The starting design was an antibody Fv modelled against a largely helical face of a YozE SAM-like domain-containing protein from Eubacteriales. However plausible they look, the structures and binding effects described here were all computed, and none was measured.

Target: MSDFMKWLYAHYIRPQLDAAPPDDYEMPLSLLEGELTSEMAADYEKAREFTAIHAFLLGLRTGRGLPL

Starting design: VH: QVELVQSGAEVKKPGESLKISCKGSGYNFNYYWFGWVRQAPGKGLEWMGIIFLYSGRTRYSPSFQGQVTISADKSISTAYLQWSSLKASDTAMYYCATKRVLRYRLDYWGQGTLVTVSS VL: DIALTQPASVSGSPGQSITISCTGTSSDTDGFDFVSWYQQHPGKAPKLMIYDVFQRSSGVSNRFSGSKSGNTASLTISGLQAEDEADYYCSSTDFSLHMTVFGGGTKLTVL

Structure prediction before any mutation:
Amino acid sequence: MSDFMKWLYAHYIRPQLDAAPPDDYEMPLSLLEGELTSEMAADYEKAREFTAIHAFLLGLRTGRGLPL
Amino acid sequence: QVELVQSGAEVKKPGESLKISCKGSGYNFNYYWFGWVRQAPGKGLEWMGIIFLYSGRTRYSPSFQGQVTISADKSISTAYLQWSSLKASDTAMYYCATKRVLRYRLDYWGQGTLVTVSS
Amino acid sequence: DIALTQPASVSGSPGQSITISCTGTSSDTDGFDFVSWYQQHPGKAPKLMIYDVFQRSSGVSNRFSGSKSGNTASLTISGLQAEDEADYYCSSTDFSLHMTVFGGGTKLTVL
């Protein structure tokens, strides 16, 4: 994970994801948050970062290949 | 527009019970945790605890565990803070504030409820 | 346990820039990825100004900015104005206790 991609996550990707309107998809996450230990919460945040960065890159590469 | 409206100011005597409320509007607050924050006169902000409105799951600050009860009625998007026996040291402004899942900030705050406990 | 230390007061003249510090007791520099800043005018509820270290809350002037270095977060207010006179609280999350922690607050005086 490059320093640039970590910067992009913090400054762009995460703010966009966190601004989404709430919906029923959030209910399981809210219940899960209540059960997390400190280690699990930290690991969840790392997994979220990894997944979001890689999905964003995949979307960018896919979009570059489309006539947009 | 998200709003948090708290119940009115209270003047109580030591030993009396009290239940104050915080009602949310503008969104479906079943997706939100409601936190309670105490501010004694001239002092800073103190975290008391939080409730997930939908499930009723609570977490208390160690300093307030066993001192207060946090509850909710999800059908009316309302969280409650209650004391079974008030002390003079409970005199403070009490704020409610909301947090959304896995966002580490308190986005919306109620106007506060002043609780005065004196003989 | 996380404790957050702020100076009791800071002051500045109109048009100047000032910085309010918030120092945690943890040696983990990543413990401050989720620092928030709240402004409180007398008799009013706190208002979220900055979250996640540097993100401005909706409607907050770009005169307000946040940063961190190690276990110290900073709130900077540029172009200081009279209405900026208020109490400022930093906050972080104690993941081990699943709770929010507030600093002791800083009174900003505009001279």

Binder residues carry H: for the heavy chain or L: for the light chain, while residues without a prefix belong to the target. Numbering runs sequentially along each chain rather than following an antibody scheme.

The third heavy-chain loop, CDR-H3, sat at the centre. H:V101 and H:L102 lay against a patch including L29, E33 and Y44, while H:K99, H:R100 and H:R103 formed salt bridges with the acidic E33, E26 and D18. The other heavy-chain loops reached from P22 to E35, and the light chain met the surface around R14 and E45.

The first candidate combined N to F at position H:30, L to N at position H:102 and F to S at position L:54. H:N30 had grazed M27, H:L102 had rested on E33 and Y44, and L:F54 had covered A10 and H11. The predicted effect was negative. No reliable pose emerged, though trading two hydrophobic contact residues for small polar ones plausibly cost packing.

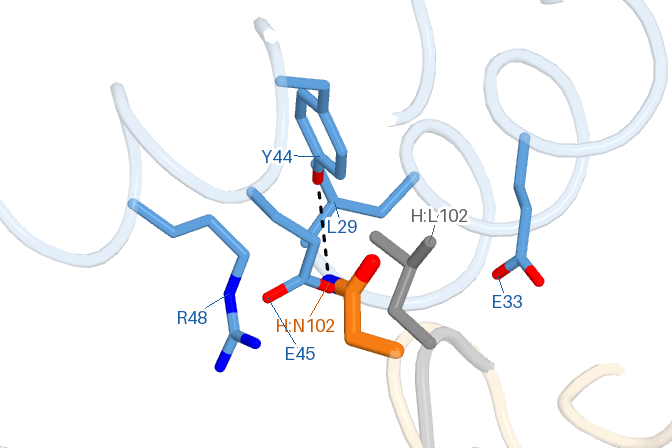
L to N at position H:102, with the old side chain in gray, the new one in orange and target residues including L29, E33 and Y44 in blue. Throughout, dashed lines are the polar contacts of just the one model drawn; the text follows the consensus of the predictions, so the two can differ.

Next came V to I at position H:101, Y to H at position H:104 and Q to W at position L:55. The valine had touched E26, L29, S30 and E33, the tyrosine had hydrogen-bonded to E45, and the glutamine had leaned on P15. Together the replacements were expected to hurt. The complex could not be modelled with confidence, leaving the cause open.

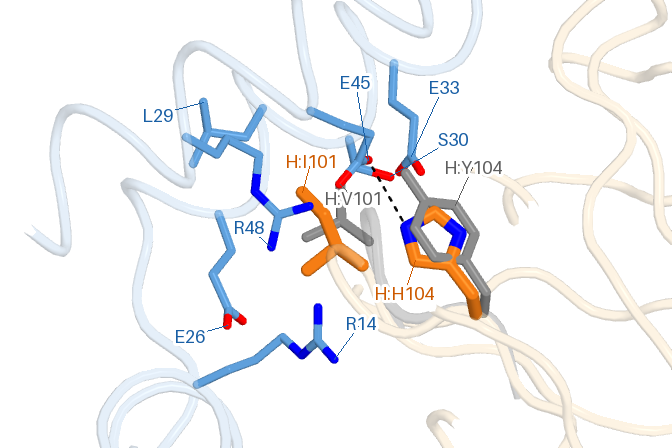
V to I at position H:101 and Y to H at position H:104, with E26, L29 and E45.

Another candidate made R to V at position H:57, K to R at position H:99 and G to A at position L:31. H:R57 and H:K99 had formed salt bridges with E35 and E33 respectively, while the glycine had no stable contact. The predicted effect was neutral, so the starting design remained the current lead. H:R99 preserved the charge pairing with E33, and H:V57 only brushed G34, suggesting that the E35 bridge was dispensable.

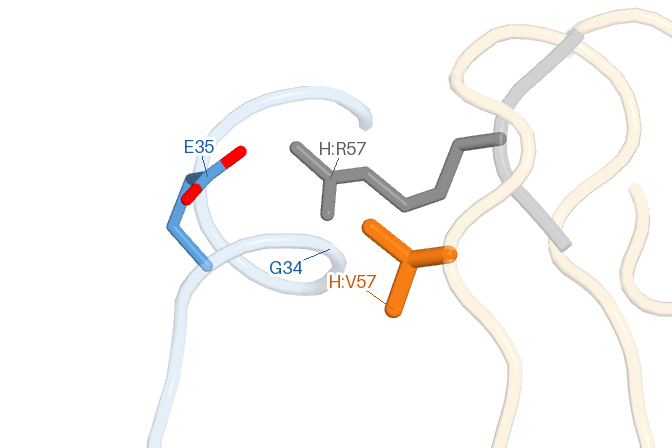
R to V at position H:57, beside G34 and E35.

F to L at position H:52 was paired with V to P at position H:101. The phenylalanine had spanned M27, S30 and L31, and the valine E26, L29, S30 and E33. The modelled interface improved, and this became the current lead. H:L52 touched just S30, and H:P101 kept all the valine's partners except E33. Nearby, H:Y31 traded D23 for E26 and gained a backbone hydrogen bond to S30, while H:R57 bonded to the G34 backbone. A smaller side chain and a stiffer loop may have let the heavy chain settle more snugly.

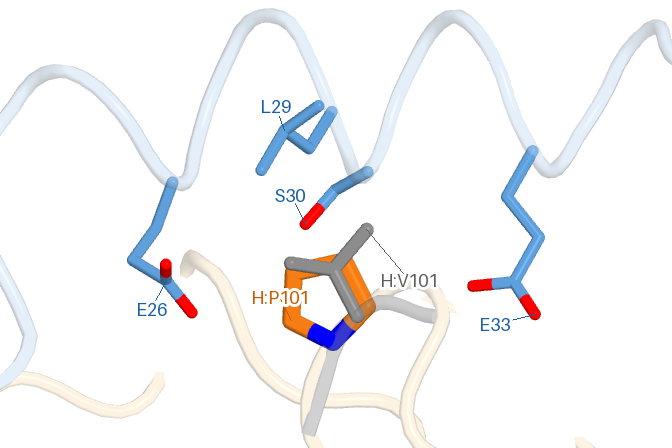
V to P at position H:101, with E26, L29, S30 and E33.

Onto that design went R to I at position H:57, G to D at position L:31 and S to A at position L:57. Only the arginine had engaged the target, at G34 and E35. The modelled interface was essentially as good as before, and the current lead stayed. H:I57 merely skimmed E35, again suggesting that this position did not need a charge.

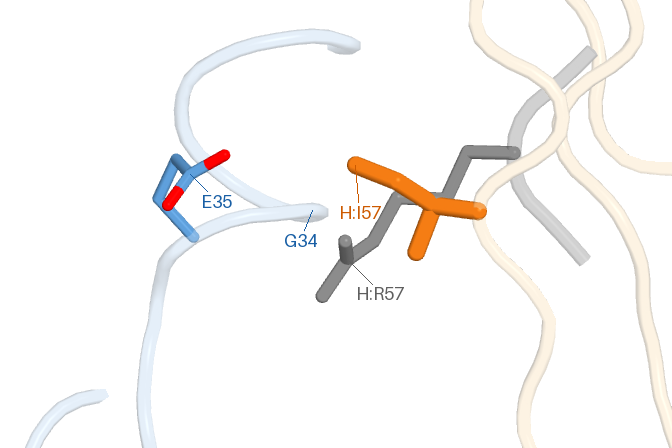
R to I at position H:57, beside G34 and E35.

The following candidate carried R to V at position H:57, L to F at position H:102 and H to L at position L:98. The arginine had contacted G34 and E35, the leucine L29, E33 and Y44, and the histidine L36. The predicted effect was positive, and all three were carried forward. H:F102 kept the leucine's packing partners and added L32 and L36. H:V57 rested on G34, L:L98 met T37 and S38, and H:R59 gained a hydrogen bond to the E33 backbone. Fuller coverage of a hydrophobic patch by the larger ring was a likely contributor, although that replacement was never tested alone.

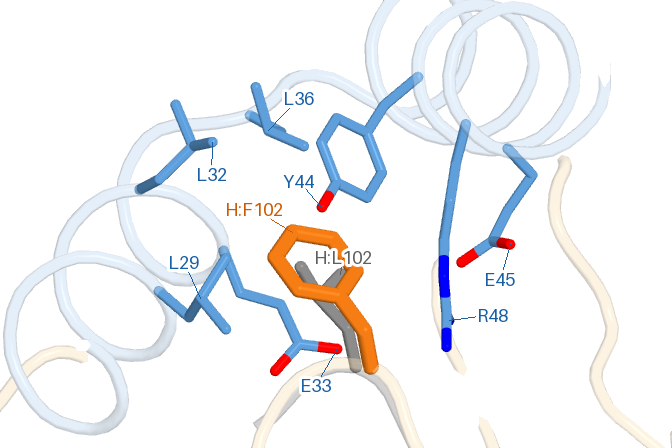
L to F at position H:102, among L29, L32, E33, L36 and Y44.

Then came N to I at position H:30, Y to V at position H:31 and P to R at position H:101. The asparagine had scarcely reached M27, the tyrosine had lain on E26 and M27, and the proline on E26, L29 and S30. The set was expected neither to help nor to hurt, and was not kept. H:I30 and H:V31 both contacted M27. H:R101 formed a salt bridge with E26 as H:R103 lost its own, perhaps just exchanging one charge pair for another.

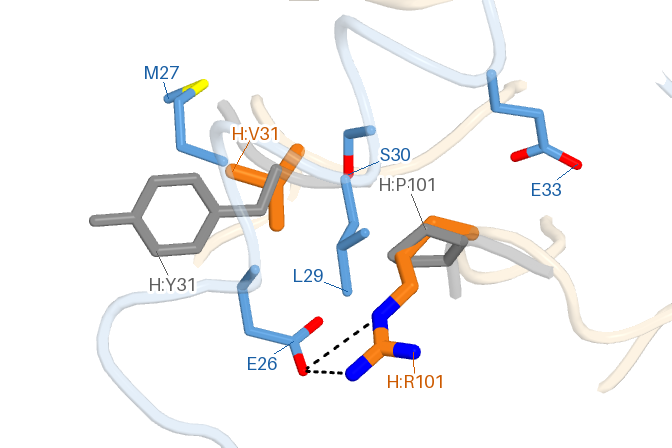
P to R at position H:101 and Y to V at position H:31, with E26, M27 and S30.

K to G at position H:99 was tried with D to Y at position L:30 and D to W at position L:33. The lysine had paired with E33, L:D30 had grazed K46, and L:D33 had no lasting contact. The modelled interface deteriorated. Both new aromatics reached K46, and L:Y30 also met A42, but the E33 salt bridge vanished and H:W33 lost its hold on E33 and G34. Those central losses probably outweighed the gains at the rim.

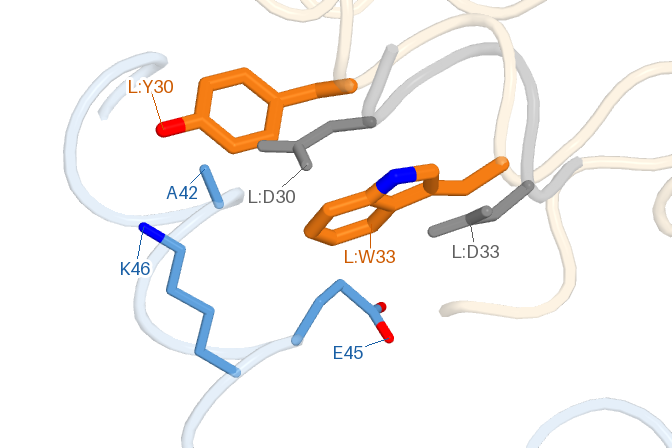
D to Y at position L:30 and D to W at position L:33, near A42, E45 and K46.

A further candidate joined Y to M at position H:31, V to S at position H:57 and P to K at position H:101. The tyrosine had covered E26 and M27, the valine G34, and the proline E26, L29 and S30. Its predicted effect was negative. H:M31 kept the tyrosine's contacts, H:S57 hardly reached G34, and H:K101 took over the E26 bridge from H:R103. Arginine had made the same exchange in a neutral candidate, so that alone did not explain the decline.

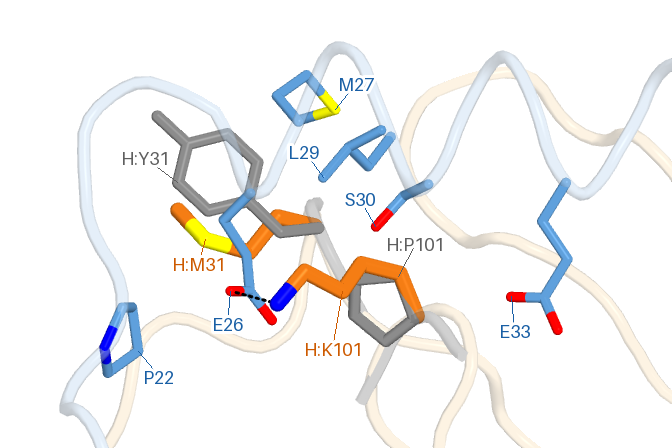
P to K at position H:101 and Y to M at position H:31, with E26, M27 and S30.

The next replacements were L to K at position H:52, R to T at position H:59 and R to N at position H:100. The leucine had sat against S30 and L31, and H:R59 had hydrogen-bonded to the backbone of E33 and L36. H:R100 had bonded to the A20 backbone, lain on P22 and paired with E26. The predicted effect was strongly negative, and no trustworthy pose was found. Shorter, uncharged side chains probably could not reproduce the arginines' long-reaching bonds, though the new lysine may have shared the blame.

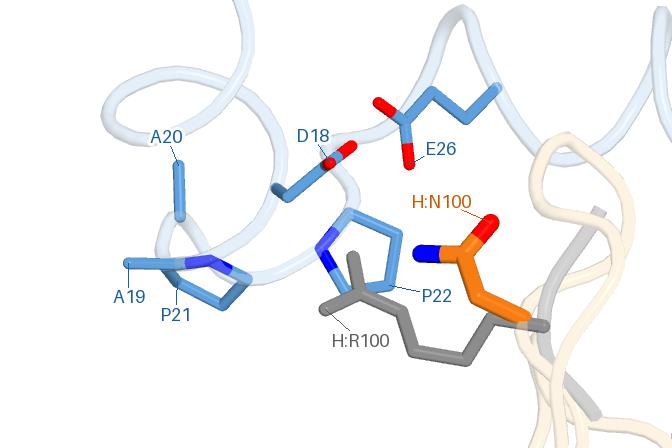
R to N at position H:100, with D18, A20, P22 and E26.

N to K at position H:28 arrived with F to Y at position L:34 and T to Y at position L:93. Only the phenylalanine had made steady contact, against R14 and E45. This combination was expected to help, and it became the current lead. L:Y34 stayed on R14 and hydrogen-bonded to E45, H:K28 brushed D24, and L:Y93 found no stable partner. H:R105 also gained a bond to the D18 backbone. The added hydrogen bonds offered a plausible reason, since tyrosine supplies a hydroxyl without giving up the ring.

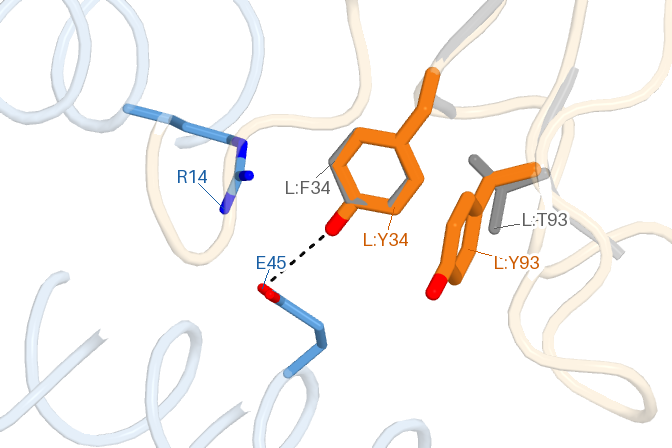
F to Y at position L:34 and T to Y at position L:93, with R14 and E45.

From there, a candidate introduced S to T at position H:55, M to H at position L:99 and T to F at position L:100. The serine had lightly touched L31, and the others had no regular target contact. The predicted effect was negligible, and the current lead held. Threonine likewise only skimmed L31 and the light-chain pair stayed unengaged, although H:V57 slipped off G34.

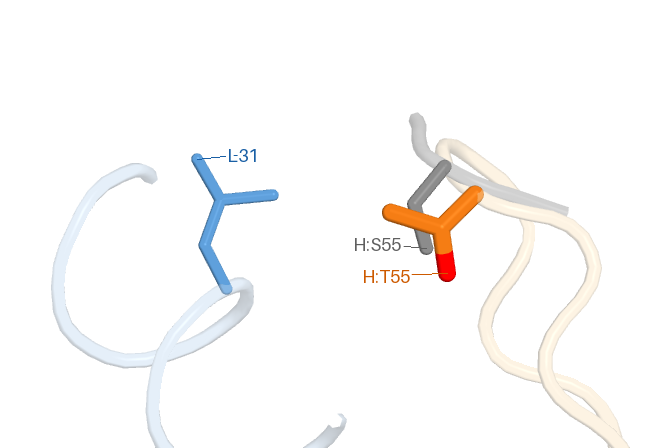
S to T at position H:55, beside L31.

Y to G at position H:54 was combined with V to A at position L:53. The tyrosine had rested on L31, while the valine had no consistent partner. The modelled interface neither improved nor deteriorated, and the pair was set aside. Neither new residue engaged the target, which suggested that the ring's contact with L31 contributed little.

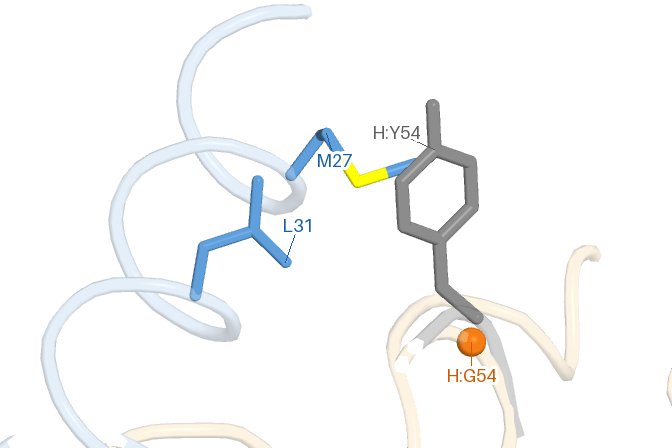
Y to G at position H:54, near M27 and L31.

V to A at position L:53 appeared again, now with T to V at position L:29. Neither original residue had held a target contact. The predicted effect was neutral, leaving the current lead in place. The new side chains made no steady contact either, as might be expected outside the interface.

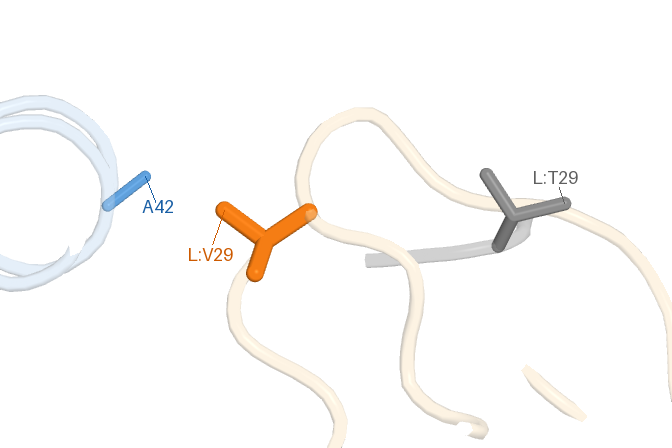
T to V at position L:29, near A42, with the old binder overlaid on the new pose.

Another set comprised F to I at position H:29, D to Q at position H:107 and S to A at position L:57. None of these had steadily touched the target. The modelled interface improved, and all three entered the current lead. The new residues also stayed off the target, but H:K28 now lay against P22 and E26, while H:R103 lost its E26 bridge. The effect was probably indirect, perhaps through a shift in the loop carrying H:K28, but the contacts did not settle it.

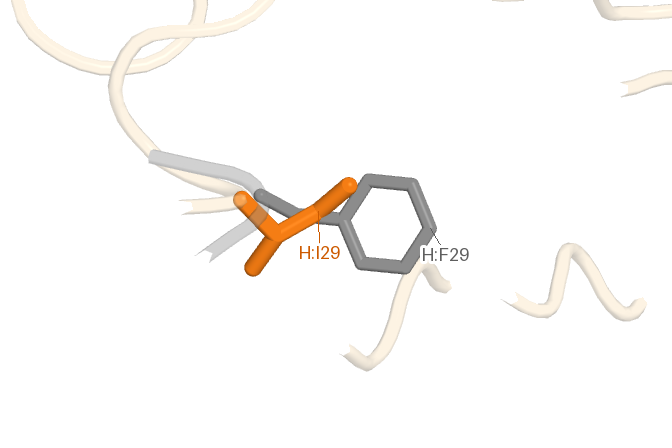
F to I at position H:29, with no target residue close enough to be drawn.

W to H at position H:33 was tested with F to K at position H:102 and Y to E at position L:34. The tryptophan had held E33 and G34, the phenylalanine had covered the hydrophobic patch, and the tyrosine had hydrogen-bonded to R14 and E45. These replacements were expected to hurt. H:H33 bonded to S30 instead of E33. H:K102 gained a salt bridge to E45 but let go of L32 and L36, and L:E34 paired with R14 as L:D52 lost that pairing. The new charge pairs apparently did not repay the lost packing and hydrogen bonds.

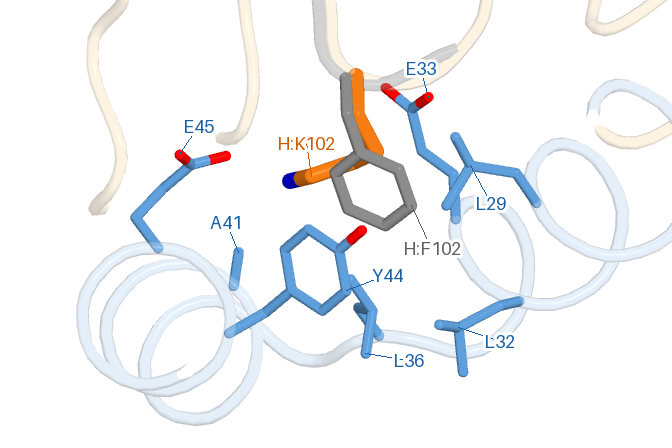
F to K at position H:102, with L29, L32, L36, Y44 and E45.

The best design overall was therefore the one that added H:I29, H:Q107 and L:A57 to the earlier H:K28, H:L52, H:V57, H:P101, H:F102, L:Y34, L:Y93 and L:L98. Its interface was modelled with confidence and was greatly improved over the start.

Final design: VH: QVELVQSGAEVKKPGESLKISCKGSGYKINYYWFGWVRQAPGKGLEWMGIILLYSGVTRYSPSFQGQVTISADKSISTAYLQWSSLKASDTAMYYCATKRPFRYRLQYWGQGTLVTVSS VL: DIALTQPASVSGSPGQSITISCTGTSSDTDGFDYVSWYQQHPGKAPKLMIYDVFQRASGVSNRFSGSKSGNTASLTISGLQAEDEADYYCSSYDFSLLMTVFGGGTKLTVL

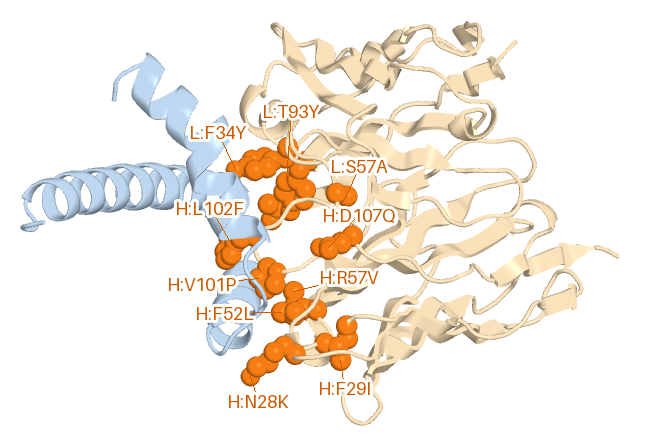
The whole final complex, with the target in pale blue, the binder in pale orange and side chains that differ from the start as orange spheres.

Against this target, the predictions favored a hydrophobic centre ringed by charge pairs and hydrogen bonds. At the centre, they preferred phenylalanine at H:102, covering L29, L32, L36 and Y44, with proline at H:101 and leucine at H:52 nearby. Around it, they favored positive side chains at H:99 for E33, H:100 for E26 and H:28 for D24, plus arginines at H:59, H:103 and H:105 to reach the target backbone. Aromatics that can also hydrogen-bond suited H:33 beside E33, and L:34 and H:104 beside E45. H:54 tolerated losing its ring, and a branched nonpolar residue sufficed at H:57.

Because replacements always came in groups, each of these preferences remained an inference. The predictions argued against polar or charged residues at H:102, against stripping the positive charges from H:59, H:99 and H:100, and against sacrificing central contacts for extra bulk at the rim or another salt bridge.